Fitting a minibinder to the helical face of a DUF4142 protein

The chemical problem at this site was how to cover a helical surface on which greasy side chains sit among lysine, arginine and glutamate. Burying hydrocarbon is generally favorable, but burying a charge without a partner is costly. The target was a DUF4142 domain-containing protein from a Bryobacterales bacterium, possibly just one domain of it. All structures and outcomes here were computed, with binding judged from how the modelled interfaces rated and nothing measured.

Target sequence: MRSLWKLAPAMLCAAALLAADTDSQASLKDMAQKLITESRATREMAMQIAEQLRKSADTAAVRDQIPVLEQHAASIRQLINELESKGTTLTSRQRQQLETARKVAEILNVFIETKKQMLASVTSPRERDTVRYQAIGVAQRAEIIEKTISKLGL

Starting binder: MTARERAKEVVRDLRRGYDDGRVSFFQALDSLPDKLLNAGVSVKAIIAIQTAVFNYFFVRNADSEDKDDELVEIIESLLKADEDA

Predicted starting complex, target first:
């Protein structure tokens, strides 16, 4: 019985460390899943915008969707930042994959912001088609992020 | 070599590809942001450059190579401002 009292504090500390490590890993998995979900939603919305631009000269409806697309992109960047910040247990390979996703998310933001500015000046079918290809560029980058995060093995 | 010098090379290489018919305008606009980011250009400057390239092709009625020199000058000014920041 004497060693149980001295071992009990050490065992509780070890269990607390293991529980904290397990909770941290589950939190990373949850963040990765949210990031996959946000990236997929971004891709789908960008493809819907591209289809609207193909079918219609009405750019006002597309312009009204841009703030929502910006919110998705901001969420993607925030989740990547959280994964990097809280991912102290990530391997070198996983950190390199996150850095790749971060760079792609920065480029995704460029495509959203330039499309927003281009929509303000669009007057012709050719201009709309160019903005449509910018929306496809958003979707392609969102898909890359989704696939990159899916392969982290979290 | 500085980020500005690398970025000027990126722009010139894409322009050459476009002029030679090896790169479409859409391909150039799609690849330019990635290449500028890798050269070390800030996201803010990349947005300004991308917008300038679009405006010169579609909003402005560019009809001569003198107009192309104006675009190059604008891009170089944006790259210098980014370097100085």
């Amino acid at each position: 019985m004497r060693s149980l009292w001295k071992l009990a504090p050490a065992m509780l500390c070890a269990a607390a460390l293991l529980a904290a490590d397990t909770d941290s890993q589950a939190s990373l998995k949850d963040m990765a899943q949210k990031l996959i979900t946000e990236s997929r939603a971004t891709r789908e919305m960008a493809m819907q915008i591209a289809e609207q631009l193909r079918k219609s000269a009405d750019t006002a409806a597309v312009r009204d969707q841009i703030p929502v697309l910006e919110q998705h992109a901001a969420s993607i960047r925030q989740l990547i930042n959280e994964l990097e910040s809280k991912g102290t247990t990530l391997t070198s390979r996983q950190r390199q994959q996150l850095e790749t996703a971060r760079k792609v998310a920065e480029i995704l933001n460029v495509f959203i912001e330039t499309k927003k500015q281009m929509l303000a000046s669009v007057t012709s079918p050719r201009e709309r088609d160019t903005v449509r290809y910018q929306a496809i560029g958003v979707a392609q980058r969102a898909e890359i992020i989704e696939k990159t995060i899916s392969k982290l093995g979290l | 070599m500085t980020a500005r010098e690398r970025a000027k090379e990126v722009v010139r290489d894409l322009r050459r590809g476009y002029d030679d018919g090896r790169v479409s305008f859409f391909q150039a606009l799609d690849s330019l942001p990635d290449k500028l980011l890798n050269a070390g250009v800030s996201v803010k400057a990349i947005i300004a450059i991308q917008t300038a390239v679009f405006n010169y092709f579609f909003v402005r009625n560019a009809d001569s190579e003198d107009k192309d020199d104006e675009l190059v000058e604008i891009i170089e000014s944006l790259l210098k401002a980014d370097e100085d920041a």

The binder had 85 residues, so every residue numbered above 100 below is the target's, and the rest are the binder's. Its second helix met the target through F26, D30, P33, D34 and L37, and its third through V43, I46, I47, Q50, T51, F54 and F58. Each mutant was built on, and compared with, the best design so far, which I call the incumbent.

The first mutant was I47D, in the third helix, where isoleucine lay against the target's V110 and E113. It ranked far lower, and no reliable complex was predicted. Aspartate probably both removed the cover from V110 and brought a negative charge close to E113.

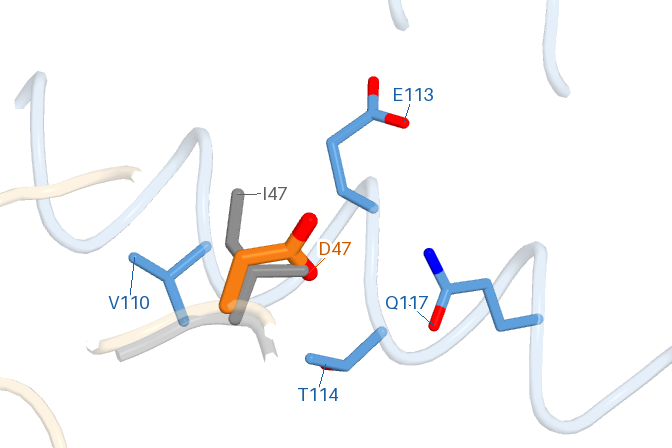
I47D laid onto the earlier pose near V110, E113, T114 and Q117, with the old side chain gray, the new one orange and the target's residues blue. Dashes in these pictures mark polar contacts in a single prediction; the description keeps to bonds found in a majority of the models.

One turn along, T51M replaced a threonine that touched and hydrogen-bonded to Q117. This ranked higher and became the incumbent. Methionine gave up the bond but reached T114 and M118 as well as Q117, while the binder's D30 lost contact with F111. A long, flexible, nonpolar chain apparently suited this patch better than a short polar one.

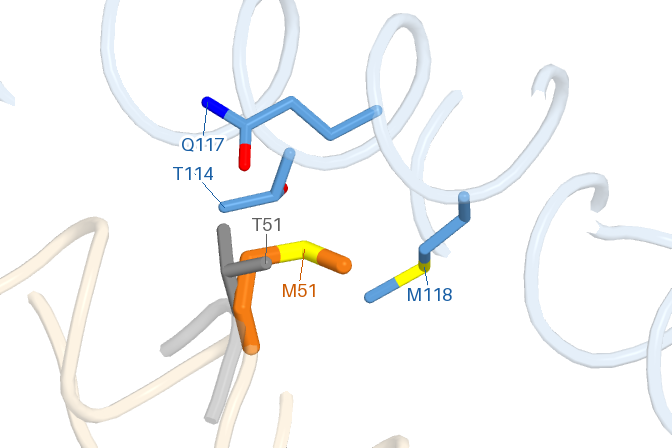
T51M with the target's T114, Q117 and M118.

D34N and I47T came together. In the second helix, D34 had rested on I107 and formed a salt bridge with R141, while I47 covered V110 and E113. The pair ranked far lower. N34 lost the bridge and only grazed I107, and T47 kept only E113. Either loss could have mattered, though the charge pair is a natural suspect.

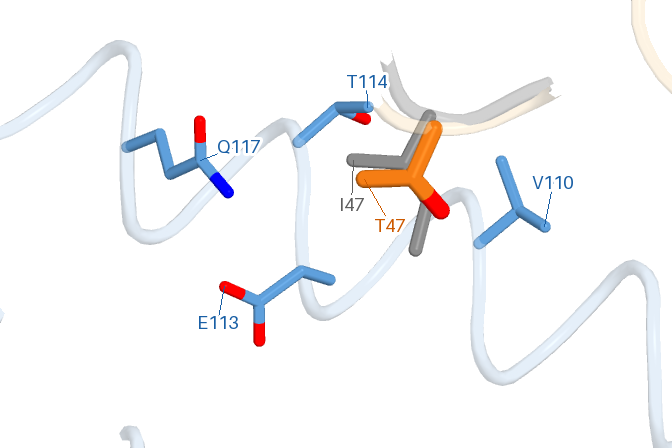
I47T with the target's V110, E113, T114 and Q117.

F26V changed a ring that lay on T130 and Y133, and N38K changed a second-helix residue with no lasting target contact. The mutant ranked lower. Valine reached only Y133, and K38 stayed clear of the target, so the smaller footprint at 26 was the likelier cause.

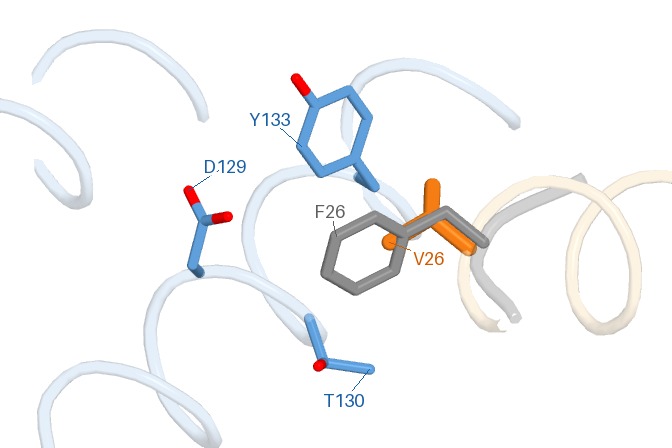
F26V with the target's D129, T130 and Y133.

Next were L37F and F58P, at opposite ends of the interface. Leucine had contacted K103 and I107, and phenylalanine R126, E127 and T130. The ranking hardly moved, so the incumbent stayed. F37 added E106, whereas P58 merely brushed E127. Elsewhere V43 gained V110, I47 gained T114 and P33 lost I107. Gains and losses may have cancelled.

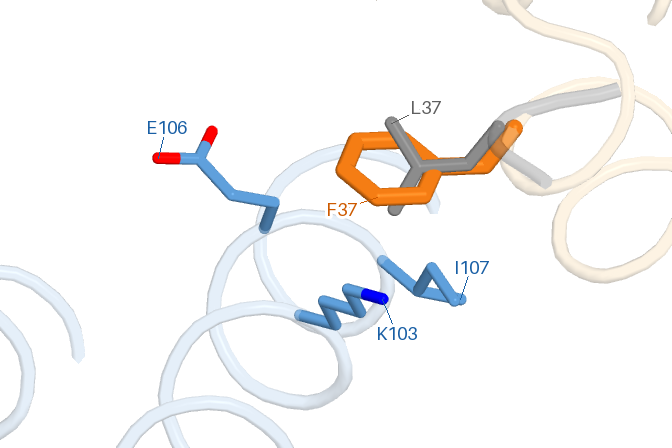
L37F with the target's K103, E106 and I107.

D30N altered an aspartate that held R141 by a salt bridge and a backbone hydrogen bond, and I47V shortened the side chain over V110 and E113. This mutant ranked level with the incumbent and was not kept. N30 retained the backbone bond and traded the bridge for hydrogen bonds to Q140 and R141, while V47 kept both neighbors. Each looked like a fair chemical substitute.

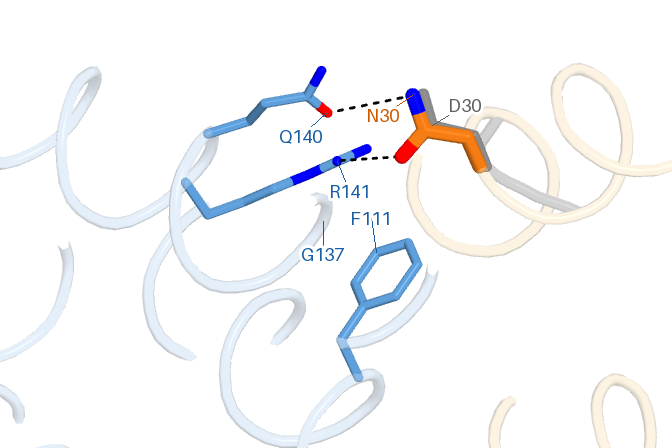
D30N with the target's F111, G137, Q140 and R141.

P33F was tried with F58Y. The proline nestled against I107, V110 and F111, and F58 lay on R126, E127 and T130. The result ranked far lower, with no dependable pose. A large ring may not have fitted the proline's space, although the tyrosine could have contributed.

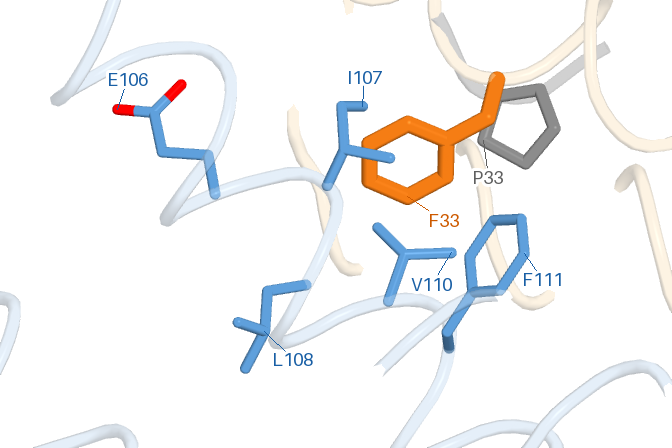
P33F laid onto the earlier pose near the target's E106, I107, L108, V110 and F111.

Another mutant paired P33F with I47V, changing two residues that shared V110, with P33 also on I107 and F111, and I47 on E113. It too ranked far lower and gave no trustworthy complex. Since V47 had been tolerated in another pairing, suspicion fell on the bulk of F33.

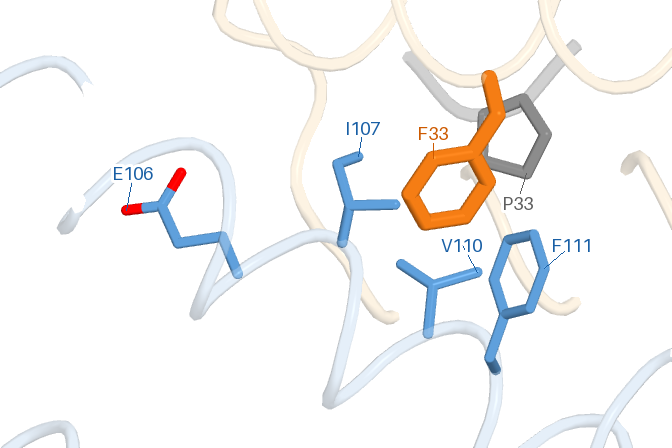
P33F laid onto the earlier pose near the target's E106, I107, V110 and F111.

D30G removed the side chain bridging to R141, and M51W replaced the methionine on T114, Q117 and M118. Together they ranked far lower, and the binder found no convincing placement. Glycine tends to loosen a helix and offers no polar side chain, while tryptophan may have been too bulky. The two effects could not be separated.

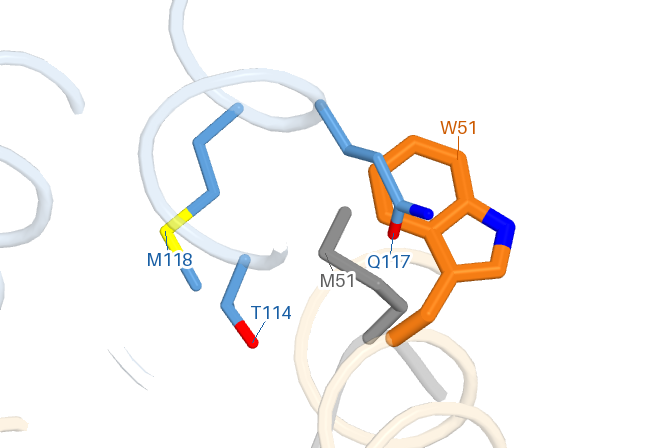
M51W with the target's T114, Q117 and M118.

I47E and F58L changed the third helix's contacts with V110 and E113 and with R126, E127 and T130, respectively. The mutant fell far lower in rank, again without a credible pose. An acid facing E113 resembled the I47D case, but the leucine's share was unknown.

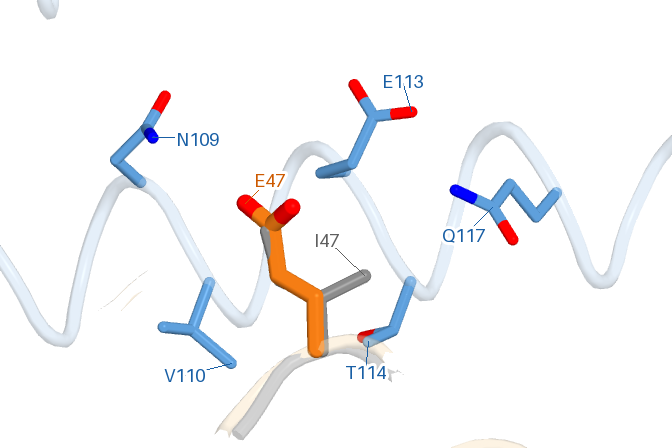
I47E laid onto the earlier pose near the target's N109, V110, E113, T114 and Q117.

D30E lengthened the acid paired with R141, and F54A removed a third-helix ring that spanned M118, E127 and T130. This combination ranked far lower. E30 kept both the salt bridge and the backbone bond, but A54 touched only M118. The gap left by the ring was the more plausible explanation.

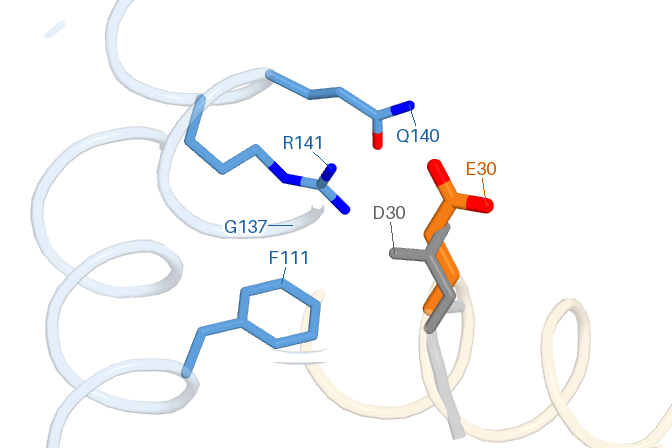
D30E with the target's F111, G137, Q140 and R141.

Then came F26M, at the ring on T130 and Y133, with I47S, at the isoleucine on V110 and E113. It ranked far lower, and the prediction settled on no firm pose. Giving up an aromatic contact and a branched hydrophobic one at once may have left too little packing.

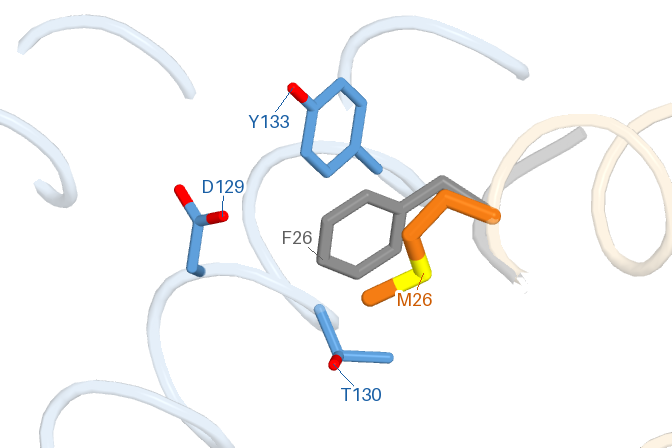
F26M with the target's D129, T130 and Y133.

D30N returned alongside F54Y, with D30 starting from its bonds to R141 and F54 from its contacts with M118, E127 and T130. This mutant ranked higher, and both mutations entered the incumbent. N30 again hydrogen-bonded to Q140 and R141, and Y54 lay on M118 and T130. The earlier tie involving D30N hinted that tyrosine helped, but it was never tested alone, and the contacts showed no new bond to explain a gain.

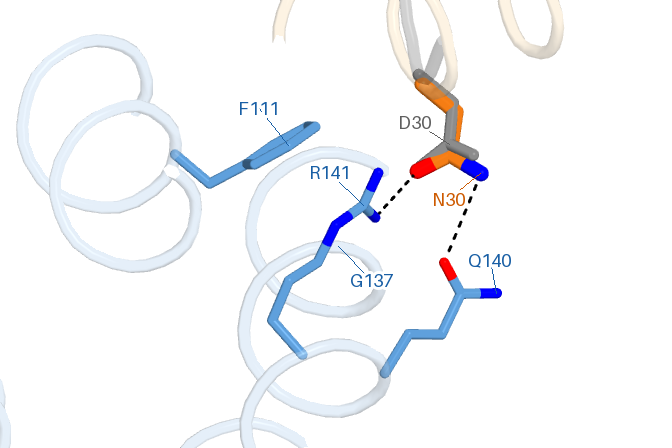
D30N with the target's F111, G137, Q140 and R141.

R22F changed a second-helix arginine with no persistent target contact, and F58V a ring that by then touched R126 and E127. The pair ranked higher and was carried forward. F22 settled against R126, and V58 contacted R126, E127 and T130. In addition, the binder's Y18 hydrogen-bonded to R126, and Y54 and V59 both met E127. Removing a positive charge near R126 and trimming the ring may have let this end seat more closely, though neither mutation could be credited alone.

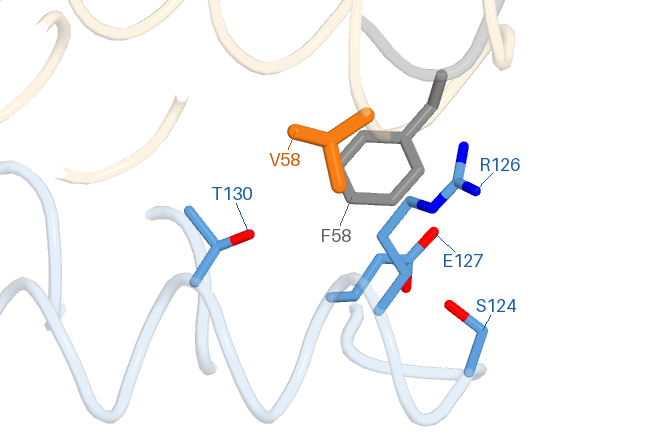
F58V with the target's S124, R126, E127 and T130.

F22A took away the ring on R126, while I47V trimmed the residue on V110 and E113. The ranking was essentially unchanged, and the incumbent stood. A22 made no regular contact, and V47 kept both of its own. The ring at 22 therefore seemed dispensable.

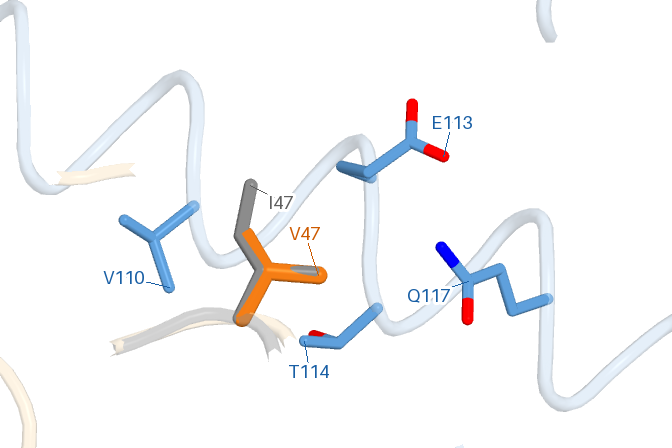
I47V with the target's V110, E113, T114 and Q117.

I47E and Y54K put charges in place of the isoleucine on V110 and E113 and the tyrosine on M118, E127 and T130. That mutant ranked far lower. E47 kept the same neighbors, and K54 touched M118, T130 and Q134, but F22 lost R126, F26 lost D129 and P33 lost V110. Both charges probably sat poorly against partly nonpolar surface, a reminder that contact need not be favorable.

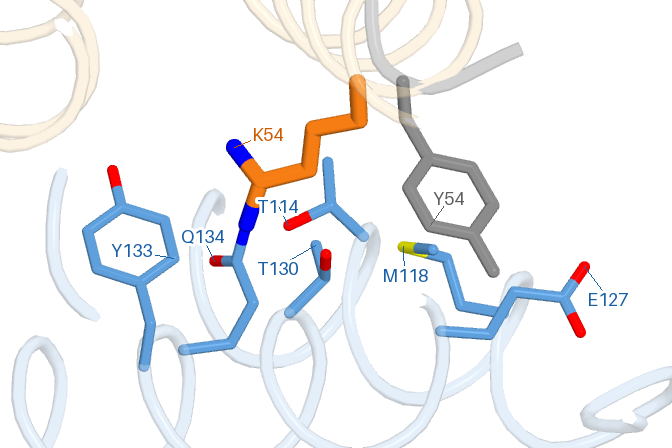
Y54K with the target's T114, M118, E127, T130, Y133 and Q134.

The same two positions, on V110 and E113 and on M118, E127 and T130, were changed by I47T and Y54L. The design ranked lower. T47 retained only E113 and L54 only M118, while F26 lost D129, M51 lost M118 and V59 lost E127. Leucine seemed unable to span the surface that a ring had covered, though threonine may have added to the loss.

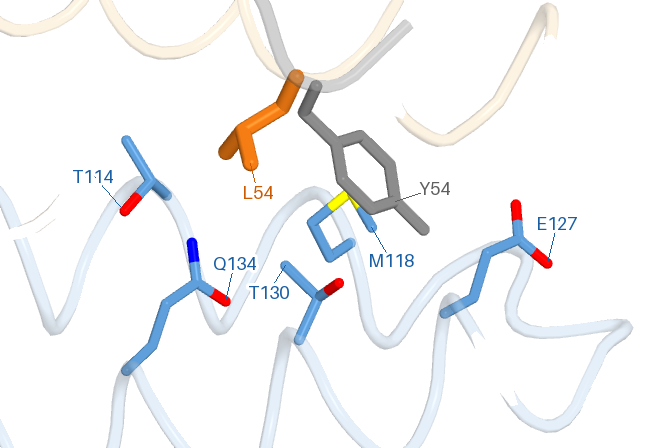
Y54L with the target's T114, M118, E127, T130 and Q134.

F22L replaced the ring on R126, and M51S the methionine across T114, Q117 and M118. This ranked far lower. L22 scarcely reached D129, S51 made only a hydrogen bond to Q117, and V59 lost E127. Because even alanine had been tolerated at 22, the missing methionine packing was the likelier cause.

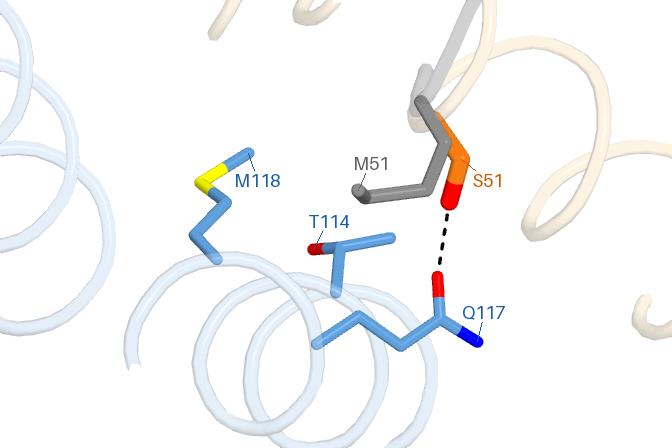
M51S with the target's T114, Q117 and M118.

F22V was combined with I47T, again changing the contacts with R126 and with V110 and E113. It ranked about even with the incumbent and was not adopted. V22 had no stable contact and T47 touched only E113, but V43 picked up V110, perhaps compensating. This suggested that the earlier losses involving I47T owed more to D34N and Y54L.

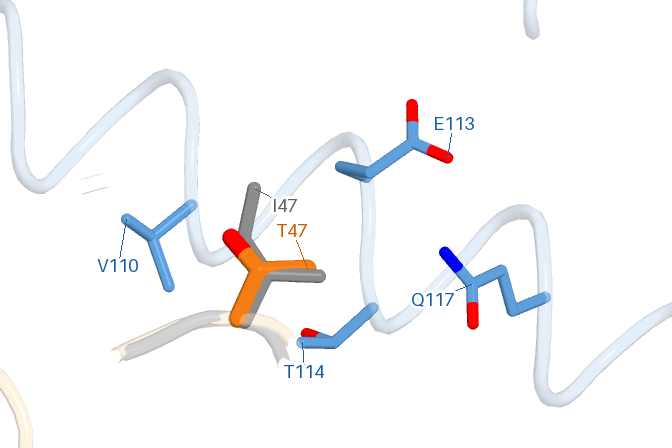
I47T with the target's V110, E113, T114 and Q117.

The best design overall carried R22F, D30N, T51M, F54Y and F58V. It ranked far higher than the starting binder, and its interface was predicted with confidence.

Final binder: MTARERAKEVVRDLRRGYDDGFVSFFQALNSLPDKLLNAGVSVKAIIAIQMAVYNYFVVRNADSEDKDDELVEIIESLLKADEDA

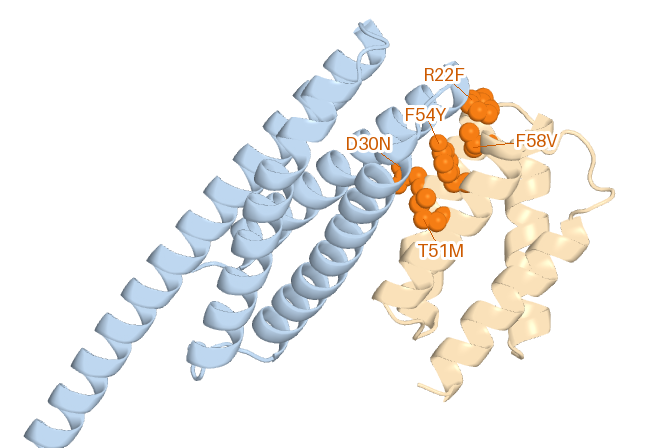
The final complex, with the target pale blue, the binder pale orange and the side chains that differ from the start as orange spheres.

For this target, the predictions favored a nonpolar center with polar partners for R141. That meant a compact proline at binder position 33 against I107, V110 and F111, a branched, uncharged residue at 47 beside V110 and E113, and methionine at 51 across T114, Q117 and M118, the only gain shown by a single mutation. They also favored aromatic rings at 26 and 54 around T130, aspartate at 34 for the salt bridge, and asparagine or aspartate at 30. Position 22 was permissive, and valine served well at 58. The clearest thing to avoid was an acid at 47. On the weaker evidence of paired mutations, the predictions also argued against large rings at 33 or 51, serine at 51, neutralizing 34, and giving up the ring at 26 or 54.